# Fitting a minibinder to a YolD-like protein

The target is a YolD-like protein from Paenibacillus, possibly a single domain of it. Its binding site mixes greasy side chains with flexible charged ones and the exposed backbone of a strand. A binder has to cover the nonpolar surface without leaving polar groups cut off from both water and hydrogen-bond partners.

Target sequence: MWHSRFILPEHRESMLRQEKENRRKKLPVLDEQEKEDIGQKLAMSLKLGREVTIRIFGEFEDRTLTGIVTQMDQQTRQAKISIDLDDWERVPFSLILGVDEG

The starting design, a helical minibinder of 86 residues: SAWALIRRIIDAYGRNRDAIDSLIAQGNRAVREAHAEFLALLEEFLRRNPEPRDGVSPEDEALAQRVSDAFTNLLPAVFGHFLNNQ

A model of the two together, with the target as the first chain:
């Protein structure tokens, strides 16, 4: 039986893939107060044209996006976030974990 | 100024008309009621102030604030729908 110091390449790839899968996060369940806070801050950004920083769920690492909420898309259930004059990103509402106003 | 605030709100409302109208068409009562209140106040302000001016009466400044508050109630009703109904 081989010790860990000599592993076939395909077995090493399988072990690394399993280790990555073990670190996969699940989308947290937000309580009603957190959802209300997110909604209020997104609404104020849209109304006042003020930048907010949005924390977005990632299965392996969360990310942040700073910009101004400009539009809500009901069909795709996404918020449109303007980052620069011609630079924007759409963020699914279901992935928003929090919003900071500055 | 009251007109700067109202112009910003009109622009934001116009950008999001499709989402608001869709939720009303789907029977979302909270959005429908908030939308009706917002429109009533906005139309009242525009009827009293048909052209942009530097400064408005104190009564119309208060009305502009009521428009703003109603818009703030409308937007969270829409965001709440998306955040709760994924």
């Amino acid at each position: 039986m081989w010790h860990s110091r000599f592993i076939l390449p395909e077995h090493r790839e399988s072990m690394l893939r399993q280790e990555k899968e073990n670190r996969r996060k699940k989308l947290p369940v937000l309580d009603e107060q957190e959802k209300e806070d997110i909604g209020q801050k997104l609404a104020m950004s849209l109304k006042l044209g003020r930048e907010v920083t949005i924390r977005i769920f990632g299965e392996f690492e969360d990310r942040t996006l700073t910009g101004i909420v400009t539009q809500m898309d009901q069909q795709t259930r996404q918020a449109k976030i303007s980052i620069d004059l011609d630079d924007w990103e759409r963020v699914p509402f279901s992935l928003i974990l929090g919003v900071d106003e500055g | 100024s009251a007109w700067a605030l109202i112009r910003r709100i009109i622009d934001a409302y116009g950008r999001n008309r499709d989402a608001i109208d869709s939720l009303i068409a789907q029977g979302n009562r909270a959005v429908r009621e908030a939308h009706a209140e917002f429109l009533a106040l906005l139309e009242e302000f525009l009827r009293r102030n048909p052209e942009p001016r530097d400064g408005v009466s104190p009564e119309d400044e208060a009305l502009a604030q009521r428009v703003s508050d109603a818009f703030t109630n409308l937007l969270p009703a829409v965001f709440g729908h998306f955040l709760n109904n994924q």

Every structure and binding outcome here is computed, and none is measured. Each variant is built on the best design so far, the incumbent, and compared with it. All swaps are in the binder.

## The rim and the binder's first helix

Q: Gln86, at the tip of the binder's tail, rests against target Ser94. What does Gln86His do?

A: The swap is predicted to weaken binding, and the variant finds no reliable placement on the target. A rigid ring may suit this spot less well than a flexible amide. The starting design stays.

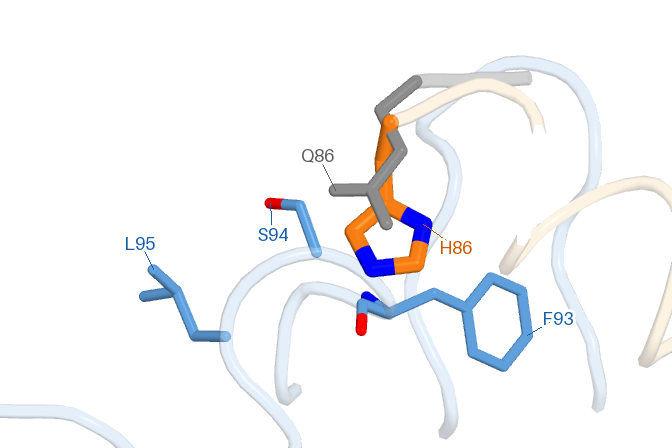
Gln86His, with the old side chain in gray, the new one in orange, and target Phe93, Ser94 and Leu95 in blue. Only one of the repeated predictions is pictured each time, with dashes for its possible hydrogen bonds; the discussion ignores those that don't recur across predictions.

Q: Binder Asn16 hydrogen-bonds to the backbone of target Thr70 and Met72, and binder Asn84 to target Lys35. Ala36 and Phe45, in the binder's second helix, make no steady contact. How do Asn16Thr, Ala36Arg, Phe45Trp and Asn84Phe fare together?

A: They are predicted to weaken binding greatly, leaving no dependable complex. Threonine may be unable to reach the strand as asparagine does, though any of the four swaps could contribute.

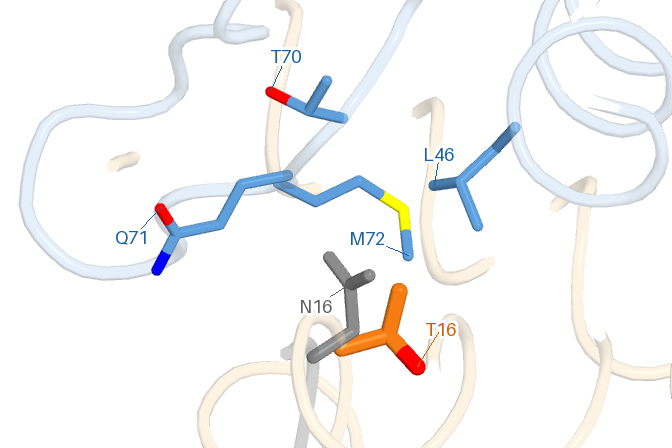
Asn16Thr, overlaid on the incumbent's pose, near target Thr70, Gln71 and Met72.

Q: Binder Arg15 hydrogen-bonds with target Thr70 and Gln71, while binder Phe71 lies against target Leu46 and Lys47. What follows from Arg15Phe and Phe71His, plus Asn84Ser at the contact with target Lys35?

A: Predicted binding weakens sharply, with no clear docking arrangement. Plausibly the chemistry is mismatched twice, with a greasy ring facing polar backbone and a polar ring facing leucine, but neither swap is tested alone.

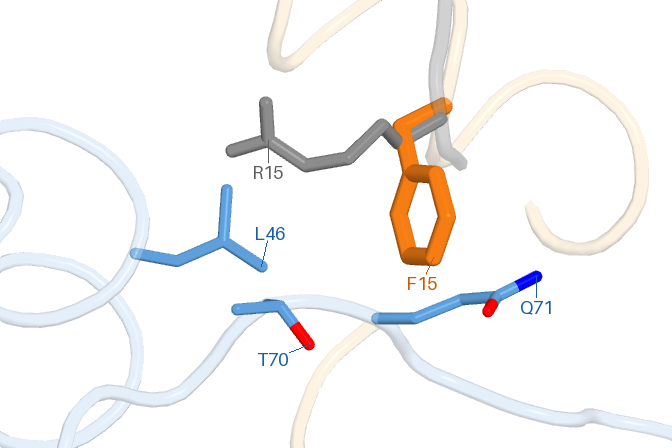
Arg15Phe, overlaid on the incumbent's pose, near target Leu46, Thr70 and Gln71.

Q: Ala19, in the binder's first helix, touches target Met72. What comes of Ala19Val?

A: This swap is predicted to strengthen binding greatly, and the variant becomes the incumbent. Valine reaches both Met72 and Gln74 of the target, probably filling space that alanine leaves open. Elsewhere, binder Phe79 gains contact with target Val69, while binder Ser22 and Leu83 ease away from target Gln74 and Lys35, respectively.

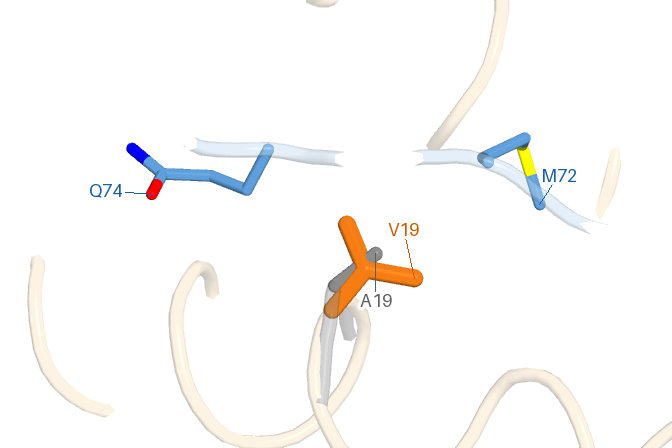
Ala19Val beside target Met72 and Gln74.

## The binder's third helix and tail

Q: Phe82, late in the binder's third helix, nestles among target Gln74, Arg77 and Phe93. What is the effect of Phe82Gln?

A: Binding is predicted to weaken severely, and no trustworthy complex emerges. An amide likely cannot replace the broad nonpolar face that the ring offers these neighbours.

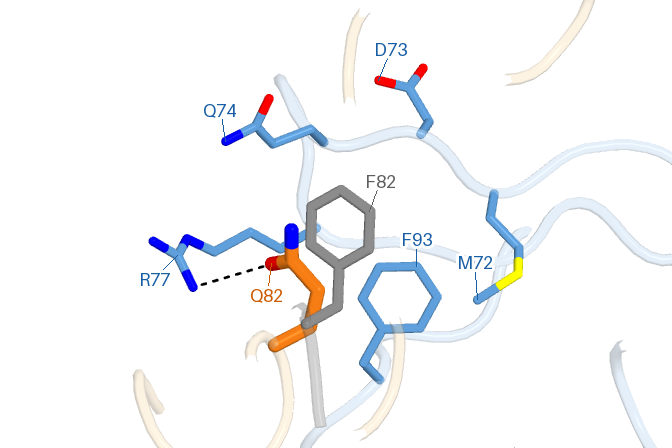
Phe82Gln among target Met72, Gln74, Arg77 and Phe93.

Q: Binder Leu23 grazes target Gln74, binder Ser68 hydrogen-bonds to target Lys47, and binder Pro76 meets target Gln40 and Ala43. What about Leu23Met, Ser68Met and Pro76Asp?

A: The trio is predicted to strengthen binding and is carried forward. Met68 lies along target Lys47, while Met23 and Asp76 only brush their predecessors' partners. Among other shifts, binder Gln26 gains a hydrogen bond to target Gln74. Removing a proline from within a helix may help, but the contacts do not single out a cause.

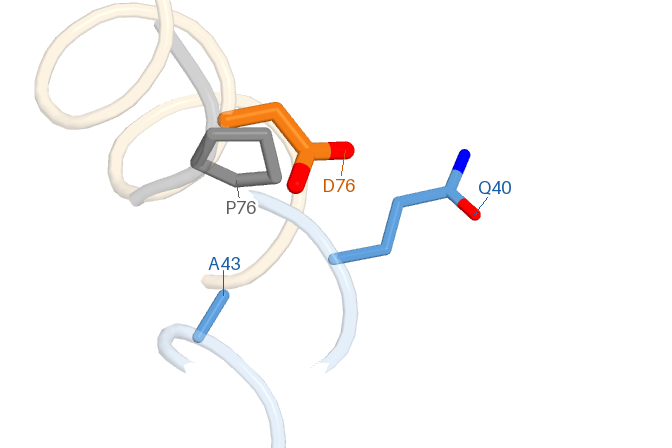
Pro76Asp facing target Gln40 and Ala43.

Q: Binder Val19 contacts target Met72 and Gln74, and binder Asn84 skims target Lys35. Binder Phe79 covers target Gly39, Leu42, Ala43, Met72 and Phe93. How does a variant with Val19Met, Phe79Met and Asn84Gln do?

A: It is predicted to weaken binding and is set aside. Met19 keeps valine's partners, but Met79 loses target Ala43, Gln84 has no lasting contact, and binder Asn16 no longer presses against target Met72. The methionines may fit less snugly, though the blame cannot be divided.

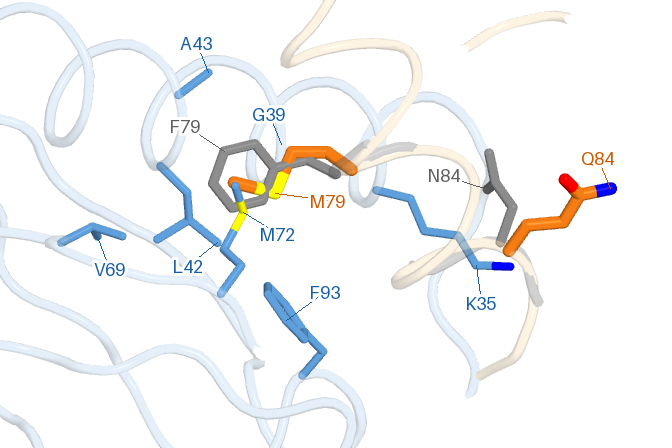
Phe79Met and Asn84Gln with target Lys35, Leu42, Ala43, Met72 and Phe93.

Q: Binder Gln86 now lightly touches target Arg77 and Ser94. What happens with Gln86Trp?

A: A large weakening of binding is predicted, even though tryptophan settles against target Arg77, Phe93 and Ser94. The contacts do not explain the loss, and they show that touching more of the target need not improve a design.

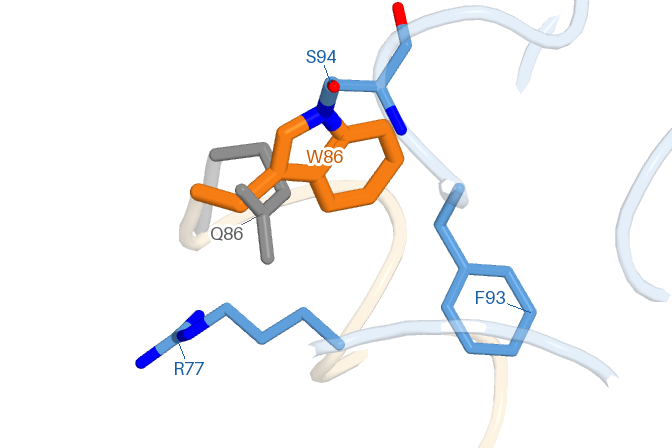
Gln86Trp beside target Arg77, Phe93 and Ser94.

Q: Binder Val19 and Val78 both touch target Met72, binder Leu83 meets target Lys35, Ile38 and Phe93, and binder Gln86 grazes target Arg77 and Ser94. Where do Val19Met, Val78Ala, Leu83Lys and Gln86Thr lead?

A: Together they are predicted to weaken binding markedly, and the binder's position becomes uncertain. Lys83 would bring charge to a greasy patch beside a target lysine, and Ala78 would cover less of target Met72. Either could contribute.

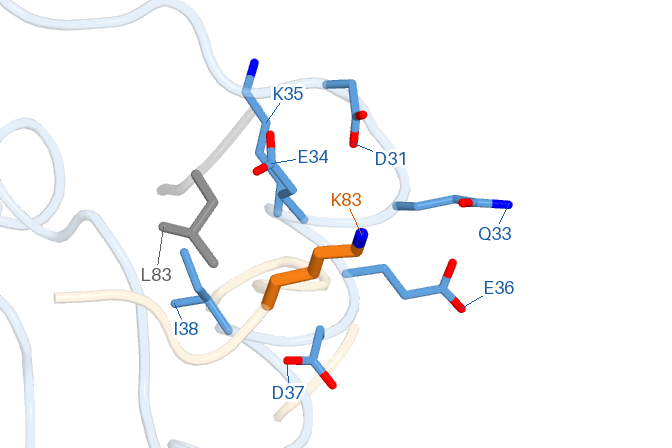
Leu83Lys, overlaid on the incumbent's pose, near target Glu34, Lys35 and Ile38.

## The target's strand and neighbouring helix

Q: Binder Arg15 bonds to target Thr70 and Gln71, and binder Val19 sits against target Met72 and Gln74. Binder Asp76 skims target Gln40 and Ala43, as binder Gln86 does target Arg77 and Ser94. What do Arg15Trp, Val19Gln, Asp76Tyr and Gln86Ile bring?

A: Predicted binding weakens greatly. Gln19 hydrogen-bonds to the backbone of target Met72 and Gln74, and Ile86 reaches target Lys35 and Phe93. However, Trp15 lacks arginine's bond to target Thr70, Tyr76 has no steady partner, and binder Gln26 loses its bond to target Gln74. The new interactions apparently fail to repay those lost.

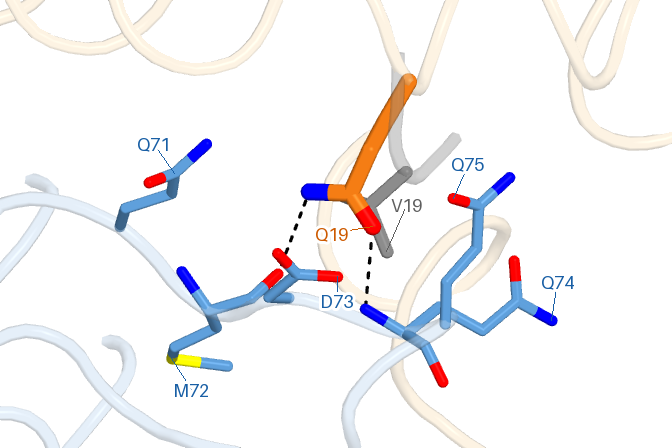
Val19Gln alongside target Met72, Asp73 and Gln74.

Q: Binder Arg15 and Asn16 hold the target strand from Thr70 to Met72, while binder Met68 and Thr72 contact target Lys47. What results from Arg15Ser, Asn16Trp, Met68Asp and Thr72Ser?

A: The set is predicted to weaken binding steeply, with no convincing bound arrangement. Disturbing both polar regions at once is a likely cause, since serine lacks arginine's reach and tryptophan lacks asparagine's compact amide.

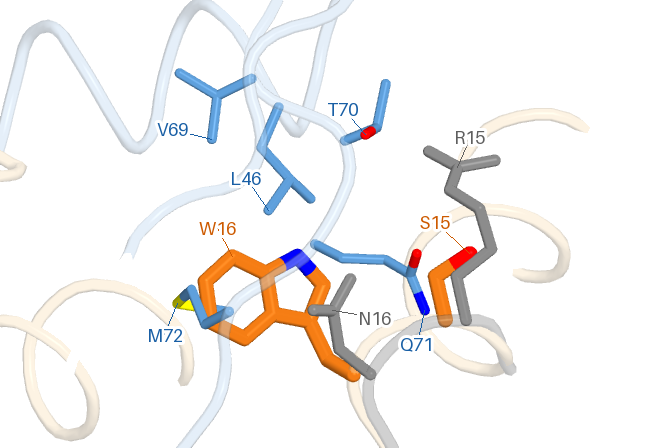
Asn16Trp and Arg15Ser, overlaid on the incumbent's pose, near target Thr70, Gln71 and Met72.

Q: Binder Asn16 bonds to the target strand and binder Gln26 to target Gln74. Binder Phe71 and Leu75 both cover target Leu46 and Lys47. How do Asn16Met, Gln26Val, Phe71Ser and Leu75Lys turn out?

A: Binding is predicted to weaken drastically, and the variant cannot be placed with confidence. It gives up hydrogen-bonding amides and nonpolar cover together, and both losses may matter.

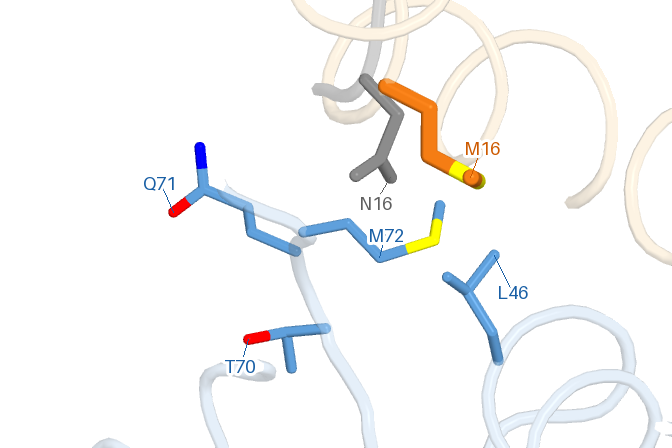
Asn16Met, overlaid on the incumbent's pose, near target Leu46, Thr70 and Met72.

Q: Binder Thr72 hydrogen-bonds to target Lys47. What does Thr72Gln do alone?

A: This one swap is predicted to weaken binding greatly, leaving no well-defined complex. Glutamine can also accept a hydrogen bond, so threonine's short reach or branched shape probably matters beyond its polarity.

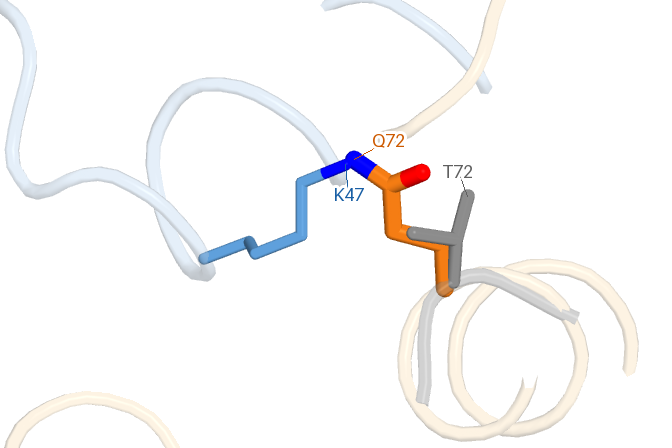
Thr72Gln, overlaid on the incumbent's pose, beside target Lys47.

## Along the face of the binder's third helix

Q: In the incumbent, binder Phe82 touches target Met72, Asp73, Gln74, Arg77 and Phe93. How does Phe82Val compare?

A: Valine is predicted to weaken binding by a wide margin, and no reliable placement is found. Although nonpolar, it is probably too short to span these residues.

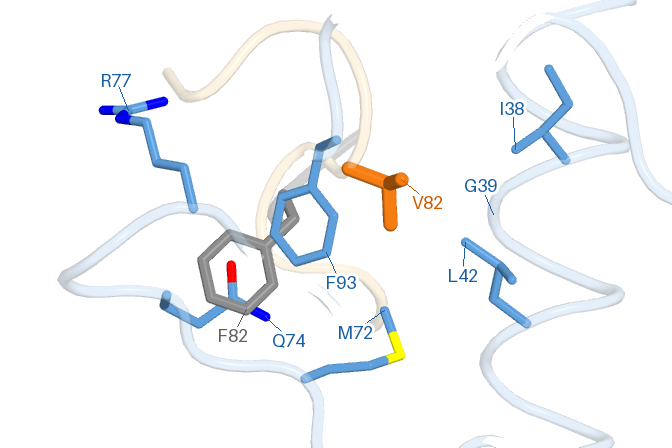
Phe82Val among target Met72, Gln74, Arg77 and Phe93.

Q: What of Phe82Leu, replacing the same ring with the same target neighbours?

A: Again, predicted binding weakens greatly. Leucine retains target Met72, Gln74 and Phe93 but misses Asp73 and Arg77, and binder Leu83 loses target Lys35. Taken with glutamine and valine, this suggests that the position needs the ring's size and flatness.

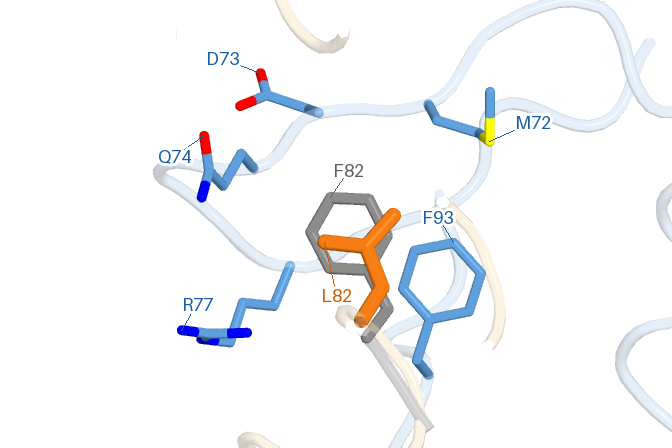
Phe82Leu with target Met72, Asp73, Gln74, Arg77 and Phe93.

Q: Binder Met68 leans on target Lys47. What happens when Met68Ser restores the starting residue?

A: The reversal is predicted to strengthen binding, giving a new incumbent. Serine regains its hydrogen bond to target Lys47, which seems to suit the charged tip better than methionine's nonpolar touch. The earlier gain therefore probably comes from Leu23Met, Pro76Asp or both, in spite of Ser68Met.

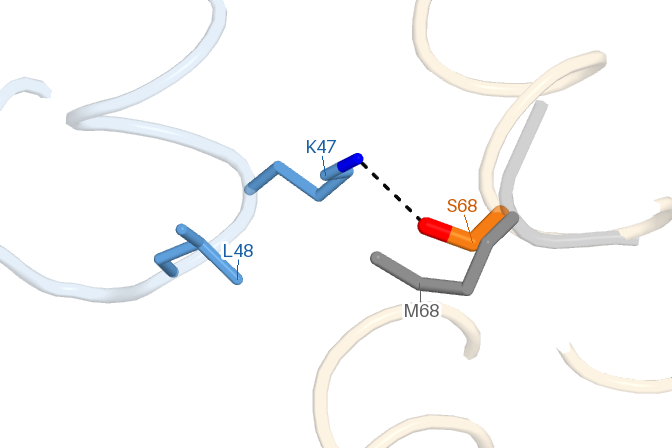
Met68Ser beside target Lys47 and Leu48.

Q: Binder Arg53 and Gln65 have no steady target partners. Binder Asp76 grazes target Gly39, Gln40 and Ala43, and binder Phe79 contacts target Leu42, Ala43, Leu46, Met72 and Phe93. What do Arg53Gln, Gln65Glu, Asp76Leu and Phe79Leu do?

A: They are predicted to strengthen binding, and all are kept. Leu76 settles onto target Gly39 and Ala43, while Leu79 meets those two plus target Leu42, Met72 and Phe93. Gln53 and Glu65 still lack steady partners. Binder Ser22 loses a bond to target Gln74, and binder Phe82 loses target Met72 and Asp73. The leucines may fit the target helix well enough to outweigh this, but no swap is isolated.

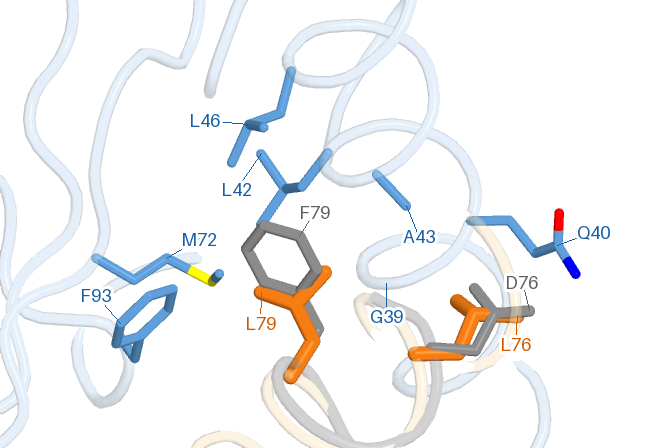
Phe79Leu and Asp76Leu against target Gly39, Leu42, Ala43, Met72 and Phe93.

## The whole interface

That variant is the best overall and is predicted to bind far more strongly than the start. It carries Ala19Val, Leu23Met, Arg53Gln, Gln65Glu, Pro76Leu and Phe79Leu.

Final sequence: SAWALIRRIIDAYGRNRDVIDSMIAQGNRAVREAHAEFLALLEEFLRRNPEPQDGVSPEDEALAERVSDAFTNLLLAVLGHFLNNQ

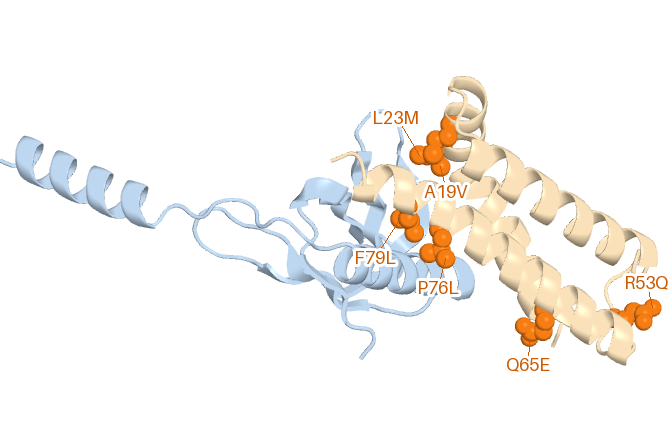
The final complex, with the target in pale blue, the binder in pale orange, and side chains that differ from the start as orange spheres.

The predictions favor a nonpolar stripe along the binder's third helix. Phe71, Leu75, Leu76, Val78, Leu79 and Leu83 cover the target helix from Lys35 to Lys47, along with target Met72 and Phe93. Single swaps give the clearest support for an aromatic ring at binder position 82 and a compact valine at 19. The case for leucines at 76 and 79 rests on a combined change.

Around that stripe, they favor polar side chains of suitable length, notably binder Ser68 and Thr72 for target Lys47, and Gln86 at the tail. Binder Arg15 and Asn16 appear to secure the target strand, though they are only ever swapped alongside other residues. The predictions argue against shrinking binder Phe82, lengthening binder Thr72 or putting a ring at position 86, and more tentatively against polar or charged side chains at binder positions 71, 75 and 83.